# A nanobody loop along the edge of a DUF6916 domain

A tyrosine sits on a strand of our target, a DUF6916 domain-containing protein from Anaerolineae, offering a ring to lean on and a backbone to pair with. We follow changes to a nanobody modelled against it. Every structure and binding effect here is inferred by computation, and none is observed in an experiment.

Target, possibly one domain of the protein: MDTLDQLEMADFAGHLNESFAVQLTDGDAYALELIEVSELSRPPDQPGRQPFALIFRNARTDAYLAQATHLLTHEDLGSLSLFLVPLGPQQDGMHYEALFT

Starting nanobody: QVKLQQSGGGLVQPGGSLRLSCAASESNFTGYFEGWYRQAPGNQRELVATIDENGKTLYADSVKGRFTISRDNAKNTVYLQMNNLEPGDTAVYYCNLHALYDDDIFHIYWGQGTQVTVSS

Predicted structure:
């Protein structure tokens, strides 16, 4: 079991614009650039971690990750299994959201 | 790899109708036709119509009420019925398919393009 429920927004903020490699079944290379780390609203009486969102980007427009949990690796953060939601194509590529709630 | 074959375009007078077809060459994938785009000379490719996995459709404002997207899953084919055509509809029309084979990536395939020309 990884420690996703222990990670905080600050653990990612220092890694903006850094690359995360995605492990694909067929061995294709696919990398995600972390382009946004943002705080989300918390219900007033709910204890626990401040919710936050990560936005990742890949520049390819001919392919995109399916909505699923993907294994990401980063030199400093190690291996992370993140549920990624594709947000649709943008001018700079495909964006993906991971929520930490 | 899937290939998309388009047909049905051509030259038509204003007020006329055309039906575009886009057929997939194989069916050994999980995927869906997103729909139809078009590109006039000097312009960016723009969305015309989409159809989702449940058959729900969405249309660009400029074509609402005139164009109808539909799909025949048995033939792996998506259609665009274009009625009451206007000169502003002149463009190359493209279909696309998002296909998932054995990986966690959808691959986007485009048809070769079909010229539609509305004279006058």
């Amino acid at each position: 079991m990884d420690t996703l429920d222990q990670l905080e927004m600050a653990d990612f903020a220092g890694h903006l614009n850094e690359s995360f490699a995605v492990q694909l079944t067929d061995g294709d290379a696919y990398a995600l650039e972390l382009i946004e780390v943002s705080e989300l609203s918390r219900p007033p009486d709910q204890p626990g971690r401040q919710p936050f969102a990560l936005i990742f980007r890949n520049a390819r427009t001919d392919a995109y990750l399916a909505q699923a949990t993907h294994l990401l690796t980063h030199e400093d953060l190690g291996s992370l299994s993140l549920f990624l939601v594709p947000l649709g194509p943008q001018q700079d590529g495909m964006h993906y959201e991971a929520l930490f709630t | 790899q899937v290939k998309l074959q388009q047909s049905g375009g051509g030259l038509v007078q204003p007020g006329g109708s055309l039906r575009l077809s886009c057929a997939a060459s194989e069916s050994n994938f999980t995927g869906y036709f997103e729909g139809w785009y078009r590109q006039a000379p000097g312009n960016q490719r723009e969305l015309v119509a989409t159809i989702d996995e449940n058959g729900k459709t969405l249309y660009a404002d400029s074509v609402k009420g005139r164009f109808t997207i539909s799909r025949d899953n048995a033939k792996n084919t998506v259609y665009l019925q274009m009625n009451n055509l206007e000169p502003g509809d002149t463009a190359v029309y493209y279909c696309n398919l998002h296909a998932l084979y054995d990986d966690d990536i959808f691959h986007i395939y485009w048809g070769q393009g079909t010229q539609v020309t509305v004279s006058s």

Numbering runs sequentially along each chain, without an antibody scheme. The tyrosine is target Tyr64. The nanobody's CDR3 loop lies alongside it, making backbone hydrogen bonds to target Asp62, Tyr64 and Ala66. Every change is in the nanobody, and each design is built on and compared with the running best, initially the starting sequence.

## CDR3 beside target Tyr64 and Ala66

What does D103E/F106S do? Asp103 lies against target Asp26, with the like charge of target Asp28 also close. Phe106 pairs its backbone with target Tyr64 and rests against Tyr64 and Ala66.

Prediction: computed binding goes down sharply, and no reliable complex emerges. Glutamate keeps the negative charge while serine gives up a large nonpolar surface, and either could matter.

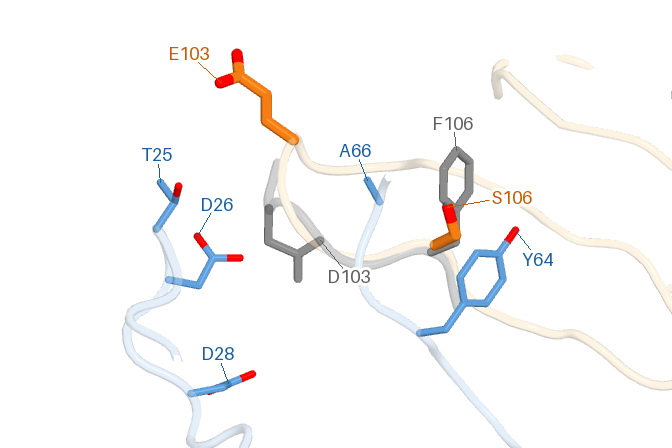
F106S and D103E near target Asp26, Asp28, Tyr64 and Ala66, with old side chains gray, new ones orange and target residues blue. These views use one predicted model apiece and draw its polar contacts as dashes; only those that persist from model to model count as bonds in the text.

How does D104V fare? Asp104 makes a backbone hydrogen bond to target Ala66 and touches target His70.

Prediction: the design comes out ahead and becomes the running best. Val104 keeps both contacts, while nanobody Asp102 gains a hydrogen bond to target Thr25 and Ile105 loses touch with target Leu24. Valine probably helps because it favors an extended backbone and spares the cost of partly burying a charge.

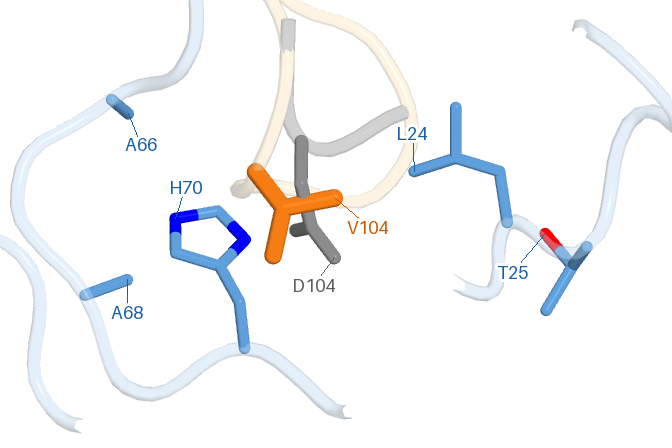
D104V with target Leu24, Thr25, Ala66, Ala68 and His70.

What about F106V alone? The phenylalanine ring covers target Tyr64 and Ala66.

Prediction: computed binding goes down. Val106 keeps the same partners, but the hydrogen bond from nanobody Tyr32 to target Tyr64 disappears. A smaller side chain may support this cluster less well, at least with these neighbors.

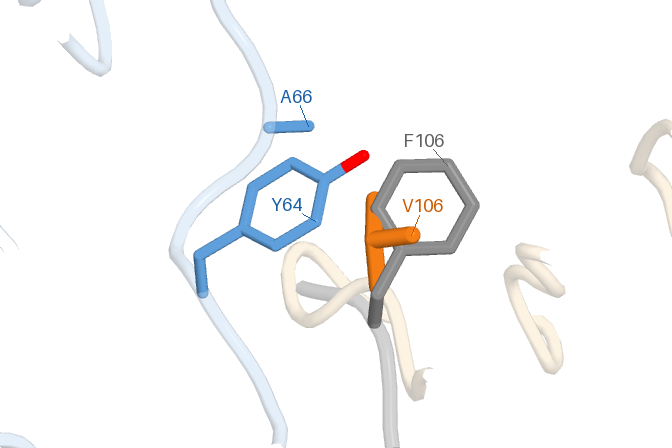
F106V beside target Tyr64 and Ala66.

Where does H98V/H107K/I108F lead? His98 hydrogen-bonds to target Tyr64 and leans on it. His107 hydrogen-bonds to target Asp28 and touches Ala63. Ile108 pairs its backbone with target Asp62 and contacts Asp62 and Tyr64.

Prediction: this design is expected to bind worse. Lys107 forms salt bridges with target Asp26 and Asp28, though close to the positive Arg60, and Phe108 keeps the isoleucine's contacts. Val98 has no lasting contact, and nanobody Tyr32 and Phe106 both loosen their hold on target Tyr64. Those losses plausibly outweigh the salt bridges.

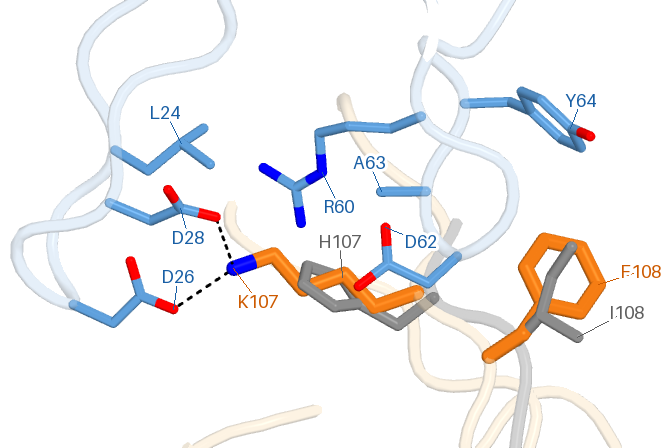
H107K and I108F among target Asp26, Asp28, Arg60, Asp62 and Tyr64.

What happens with L100S/D102N/F106W? Leu100 grazes target Ala66. Asp102 hydrogen-bonds to target Thr25, near the like charge of Asp26, and Phe106 lies over target Tyr64 and Ala66.

Prediction: computed binding stays about level, and the running best stands. Trp106 keeps the phenylalanine's contacts, Ser100 falls out of touch, and Asn102 only brushes target Thr25. Relief from charge repulsion may offset the lost hydrogen bond.

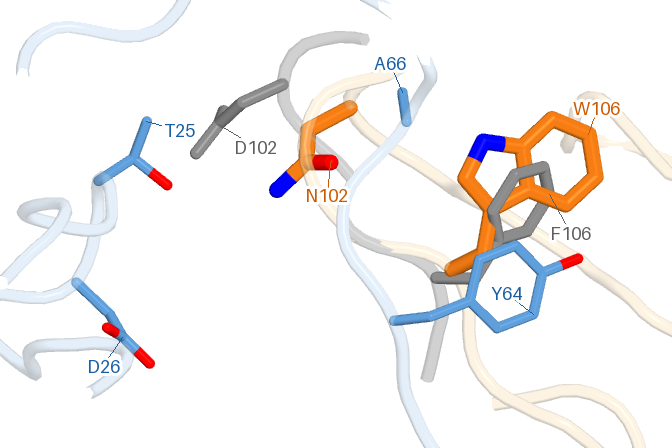
F106W and D102N with target Thr25, Asp26, Tyr64 and Ala66.

How does F106L/I108Y play out? Phe106 and Ile108 both touch target Tyr64, and their backbones pair with target Tyr64 and Asp62, respectively.

Prediction: it falls far behind, with no dependable placement of the nanobody. Reshaping both side chains may upset the fit around the tyrosine, but there are no trustworthy contacts to confirm this.

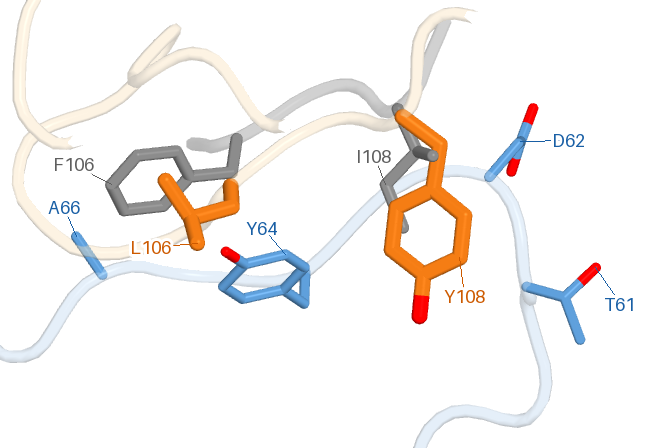
I108Y and F106L, overlaid on the earlier design's complex, near target Asp62, Tyr64 and Ala66.

What comes of D102H/F106M? Asp102 supplies the hydrogen bond to target Thr25, and Phe106 the ring against target Tyr64 and Ala66.

Prediction: the pair is modelled to bind worse. Met106 keeps the same partners, but His102 makes no lasting contact, and nanobody Ile105 trades target Ala63 for Leu24. The missing hydrogen bond or methionine's flexibility could contribute.

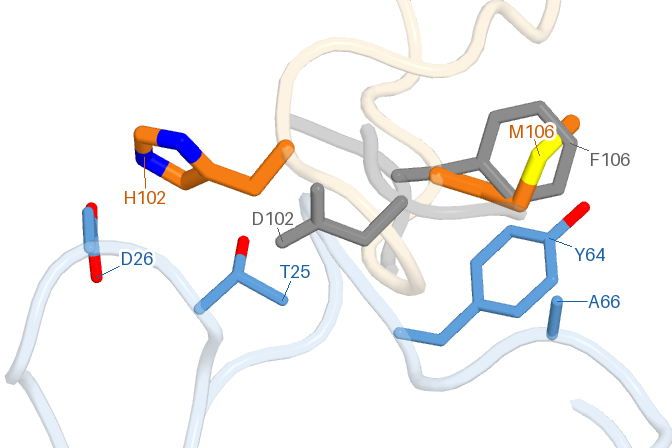
F106M and D102H near target Thr25, Asp26, Tyr64 and Ala66.

## The nonpolar patch and target Ala63

What is the effect of Y32K/I105M/F106L? Tyr32, in CDR1, hydrogen-bonds to target Tyr64. Ile105 nestles against target Tyr30, Ala63 and Leu65, while Phe106 covers target Tyr64 and Ala66.

Prediction: computed binding goes down a long way. Met105 and Leu106 still reach those residues, but the nanobody shifts, Lys32 finds no stable partner, and Asp102 loses its bond to target Thr25. The changes together seem to disturb how the loop is seated.

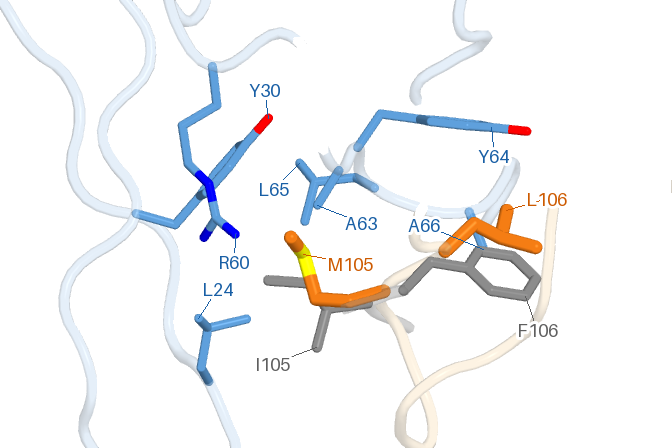
I105M and F106L with target Leu24, Tyr30, Ala63, Tyr64, Leu65 and Ala66.

And F33V/F106V/H107Y? Phe33, in CDR1, has no regular target contact. Phe106 touches target Tyr64 and Ala66, and His107 touches target Ala63 and hydrogen-bonds to Asp28.

Prediction: the combination is expected to bind better, and all three changes carry forward. Val33 stays off the target, Val106 holds target Tyr64 but not Ala66, and Tyr107 rests on target Ala63 without the bond to Asp28. Nanobody Ile105 regains target Leu24, while Tyr32 loses its hydrogen bond. Since F106V alone came out behind, the benefit presumably depends on one or both of its companions, though the contacts do not show how.

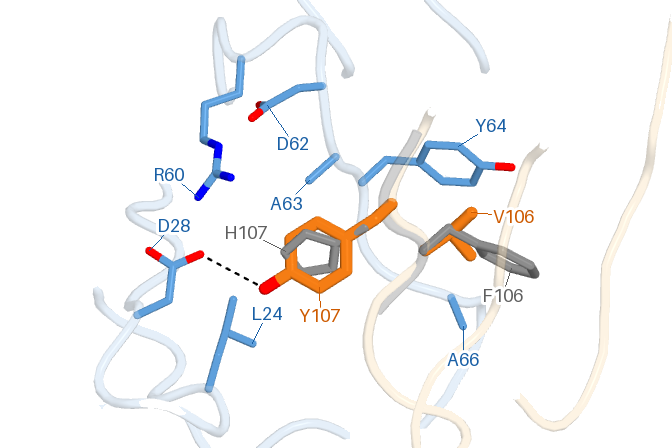
H107Y and F106V with target Asp28, Arg60, Ala63, Tyr64 and Ala66.

## The strand from target Asp62 to Ala66

How does I108K compare? Ile108 lies against target Asp62 and Tyr64, its backbone bonded to Asp62.

Prediction: lysine comes out behind. It keeps the same contacts and gains no salt bridge with the aspartate. Isoleucine's branched, nonpolar shape probably suits this strand better than a flexible, charged chain.

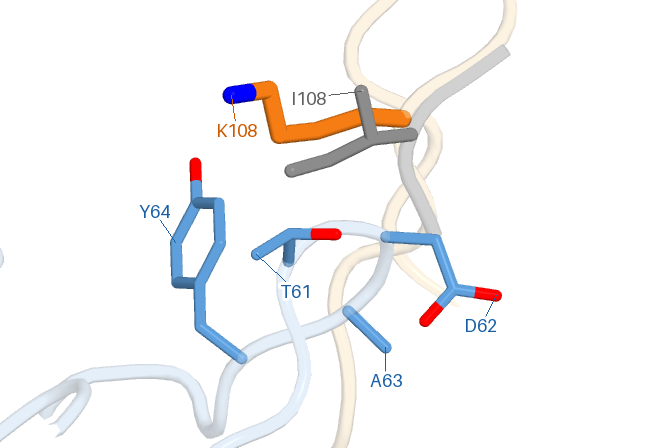
I108K beside target Thr61, Asp62, Ala63 and Tyr64.

What follows from H98F/I105L/V106T? His98 hydrogen-bonds to target Tyr64, Ile105 contacts target Leu24, Tyr30, Ala63 and Tyr64, and Val106 pairs with target Tyr64.

Prediction: computed binding goes down steeply, leaving no credible bound arrangement. Phenylalanine cannot make histidine's hydrogen bond, leucine branches differently, and threonine adds polarity. Any of these could be responsible.

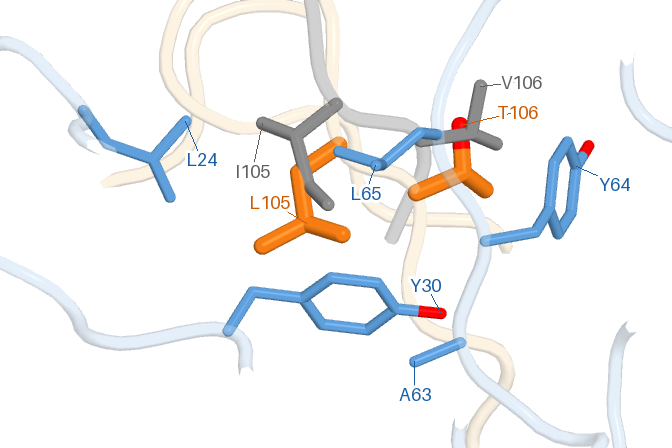
I105L and V106T near target Leu24, Tyr30, Ala63, Tyr64 and Leu65.

What does K56R/L58N/Y107H bring? Lys56 and Leu58, in CDR2, make no persistent target contact, while Tyr107 sits on target Ala63.

Prediction: the design is expected to bind far worse. Arg56 and Asn58 remain off the target, and His107 only skims target Asp62 and Ala63. The smaller ring may fit less well here, though indirect effects from CDR2 cannot be excluded.

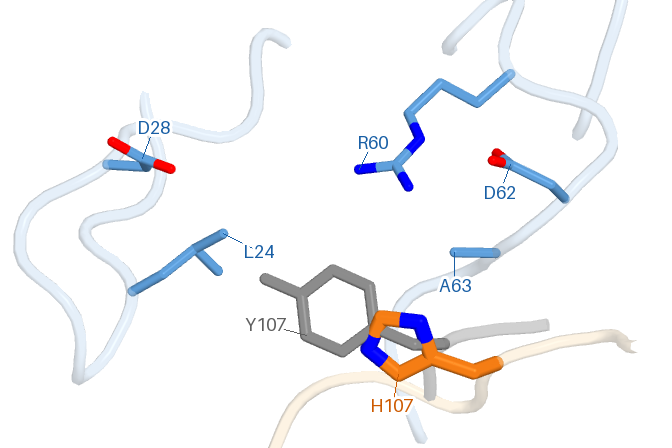
Y107H with target Asp28, Arg60, Asp62 and Ala63.

What about L100I/Y107F? Leu100 lightly touches target Ala66, and Tyr107 lies against target Ala63.

Prediction: this one lands far behind. Both new residues keep the old contacts, so these explain little. The tyrosine's hydroxyl may matter near target Asp28 and Arg60, or isoleucine may alter the loop's shape.

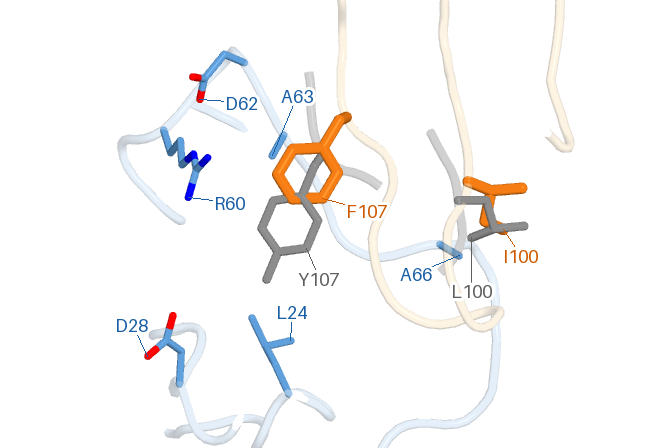
Y107F and L100I with target Asp28, Arg60, Ala63 and Ala66.

## The CDR3 turn and its surroundings

What does D103E do by itself? In the running best, Asp103 only grazes target Ala66 and Ala68.

Prediction: computed binding is essentially unchanged, and the change is not kept. Glu103 is just as peripheral. This points toward F106S as the trouble in the first design, although the surrounding sequence differed.

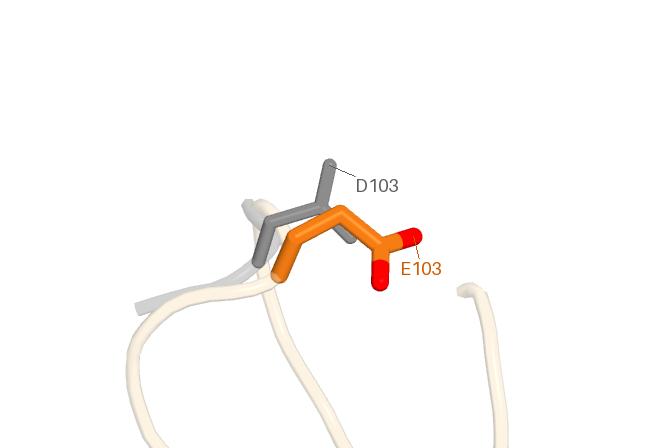
D103E, with no target residue close enough to draw.

How does G31I/D103G turn out? Gly31, in CDR1, has no consistent target contact, and Asp103 sits at the fringe of target Ala66 and Ala68.

Prediction: computed binding goes up, making this the running best. Ile31 stays off the target and Gly103 remains marginal, but nanobody Tyr32 now leans on target Tyr64. Glycine may ease the turn and removes a charge near an acidic surface, while isoleucine may help position Tyr32. Their contributions cannot be separated.

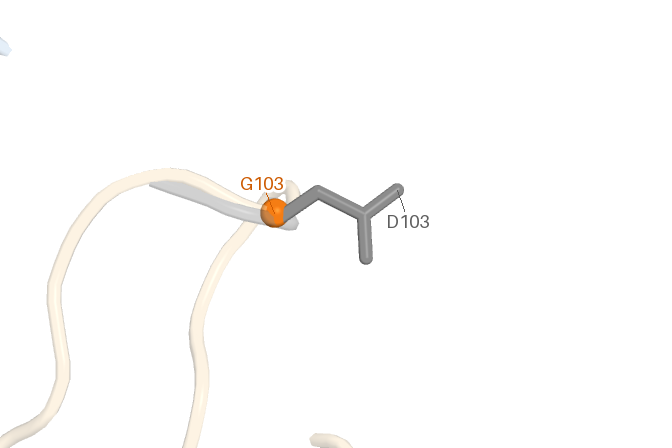
D103G, shown without target residues because none is close enough.

What happens with L100Y/D102N/I108T? Leu100 brushes target Ala66, Asp102 hydrogen-bonds to target Thr25, and Ile108 contacts target Asp62 and Tyr64.

Prediction: the design comes out far behind. Thr108 keeps its contacts and adds a hydrogen bond to the backbone of target Asp62. However, Tyr100 loses touch, Asn102 merely grazes target Asp26, and nanobody Ile105 trades target Ala63 for Leu65. D102N was tolerated in an earlier combination, so the bulk at 100 or the polarity at 108 may matter more.

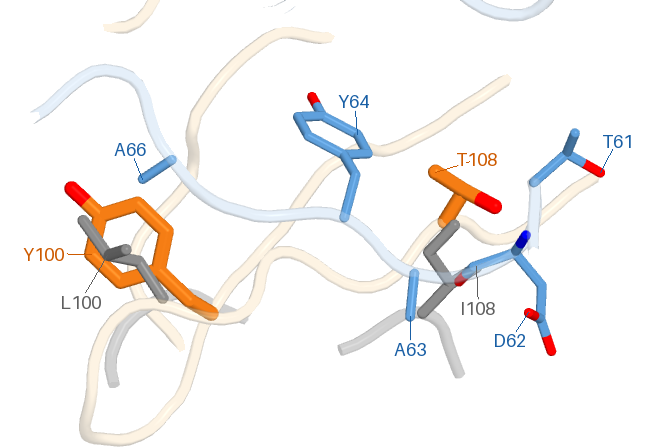
I108T and L100Y with target Asp62, Ala63, Tyr64 and Ala66.

## What this target wants

The best design overall carries G31I/F33V/D103G/D104V/F106V/H107Y. It is predicted to bind far better than the start, with a confidently modelled interface.

Final nanobody: QVKLQQSGGGLVQPGGSLRLSCAASESNFTIYVEGWYRQAPGNQRELVATIDENGKTLYADSVKGRFTISRDNAKNTVYLQMNNLEPGDTAVYYCNLHALYDGVIVYIYWGQGTQVTVSS

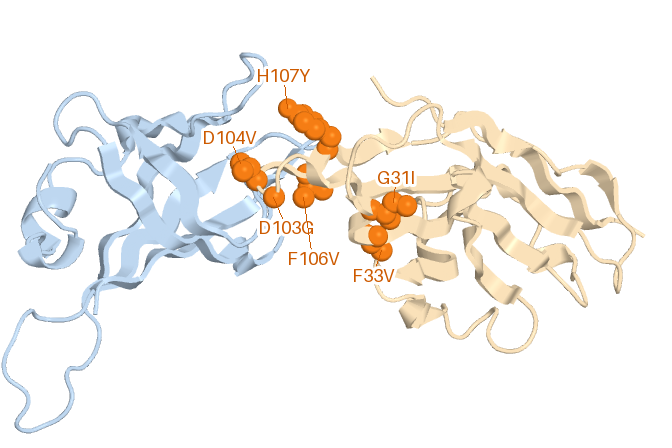
The final complex, with the target pale blue, the nanobody pale orange and changed side chains as orange spheres.

The predictions favor an extended CDR3 whose positions 104, 106 and 108 pair through the backbone with target Ala66, Tyr64 and Asp62. Branched, nonpolar side chains suit this stretch. Valine beats aspartate at 104, and isoleucine beats lysine at 108. Position 106 depends on context: valine trails phenylalanine as a lone change, but succeeds alongside Val33 and Tyr107.

Nanobody Ile105 fills the patch formed by target Leu24, Tyr30, Ala63 and Tyr64, while nanobody His98 and Tyr32 flank target Tyr64. In the final model, Tyr107 rests on target Ala63 and hydrogen-bonds to Asp28, and Asp102 hydrogen-bonds to target Thr25. Position 103 appears to need no side chain.

The predictions discourage polar replacements at 106 and 108, and giving up Tyr32, His98, Ile105 or Tyr107, although most of that evidence comes from combined changes. They also favor keeping the fit around target Tyr64 over adding a salt bridge or hydrogen bond at its expense.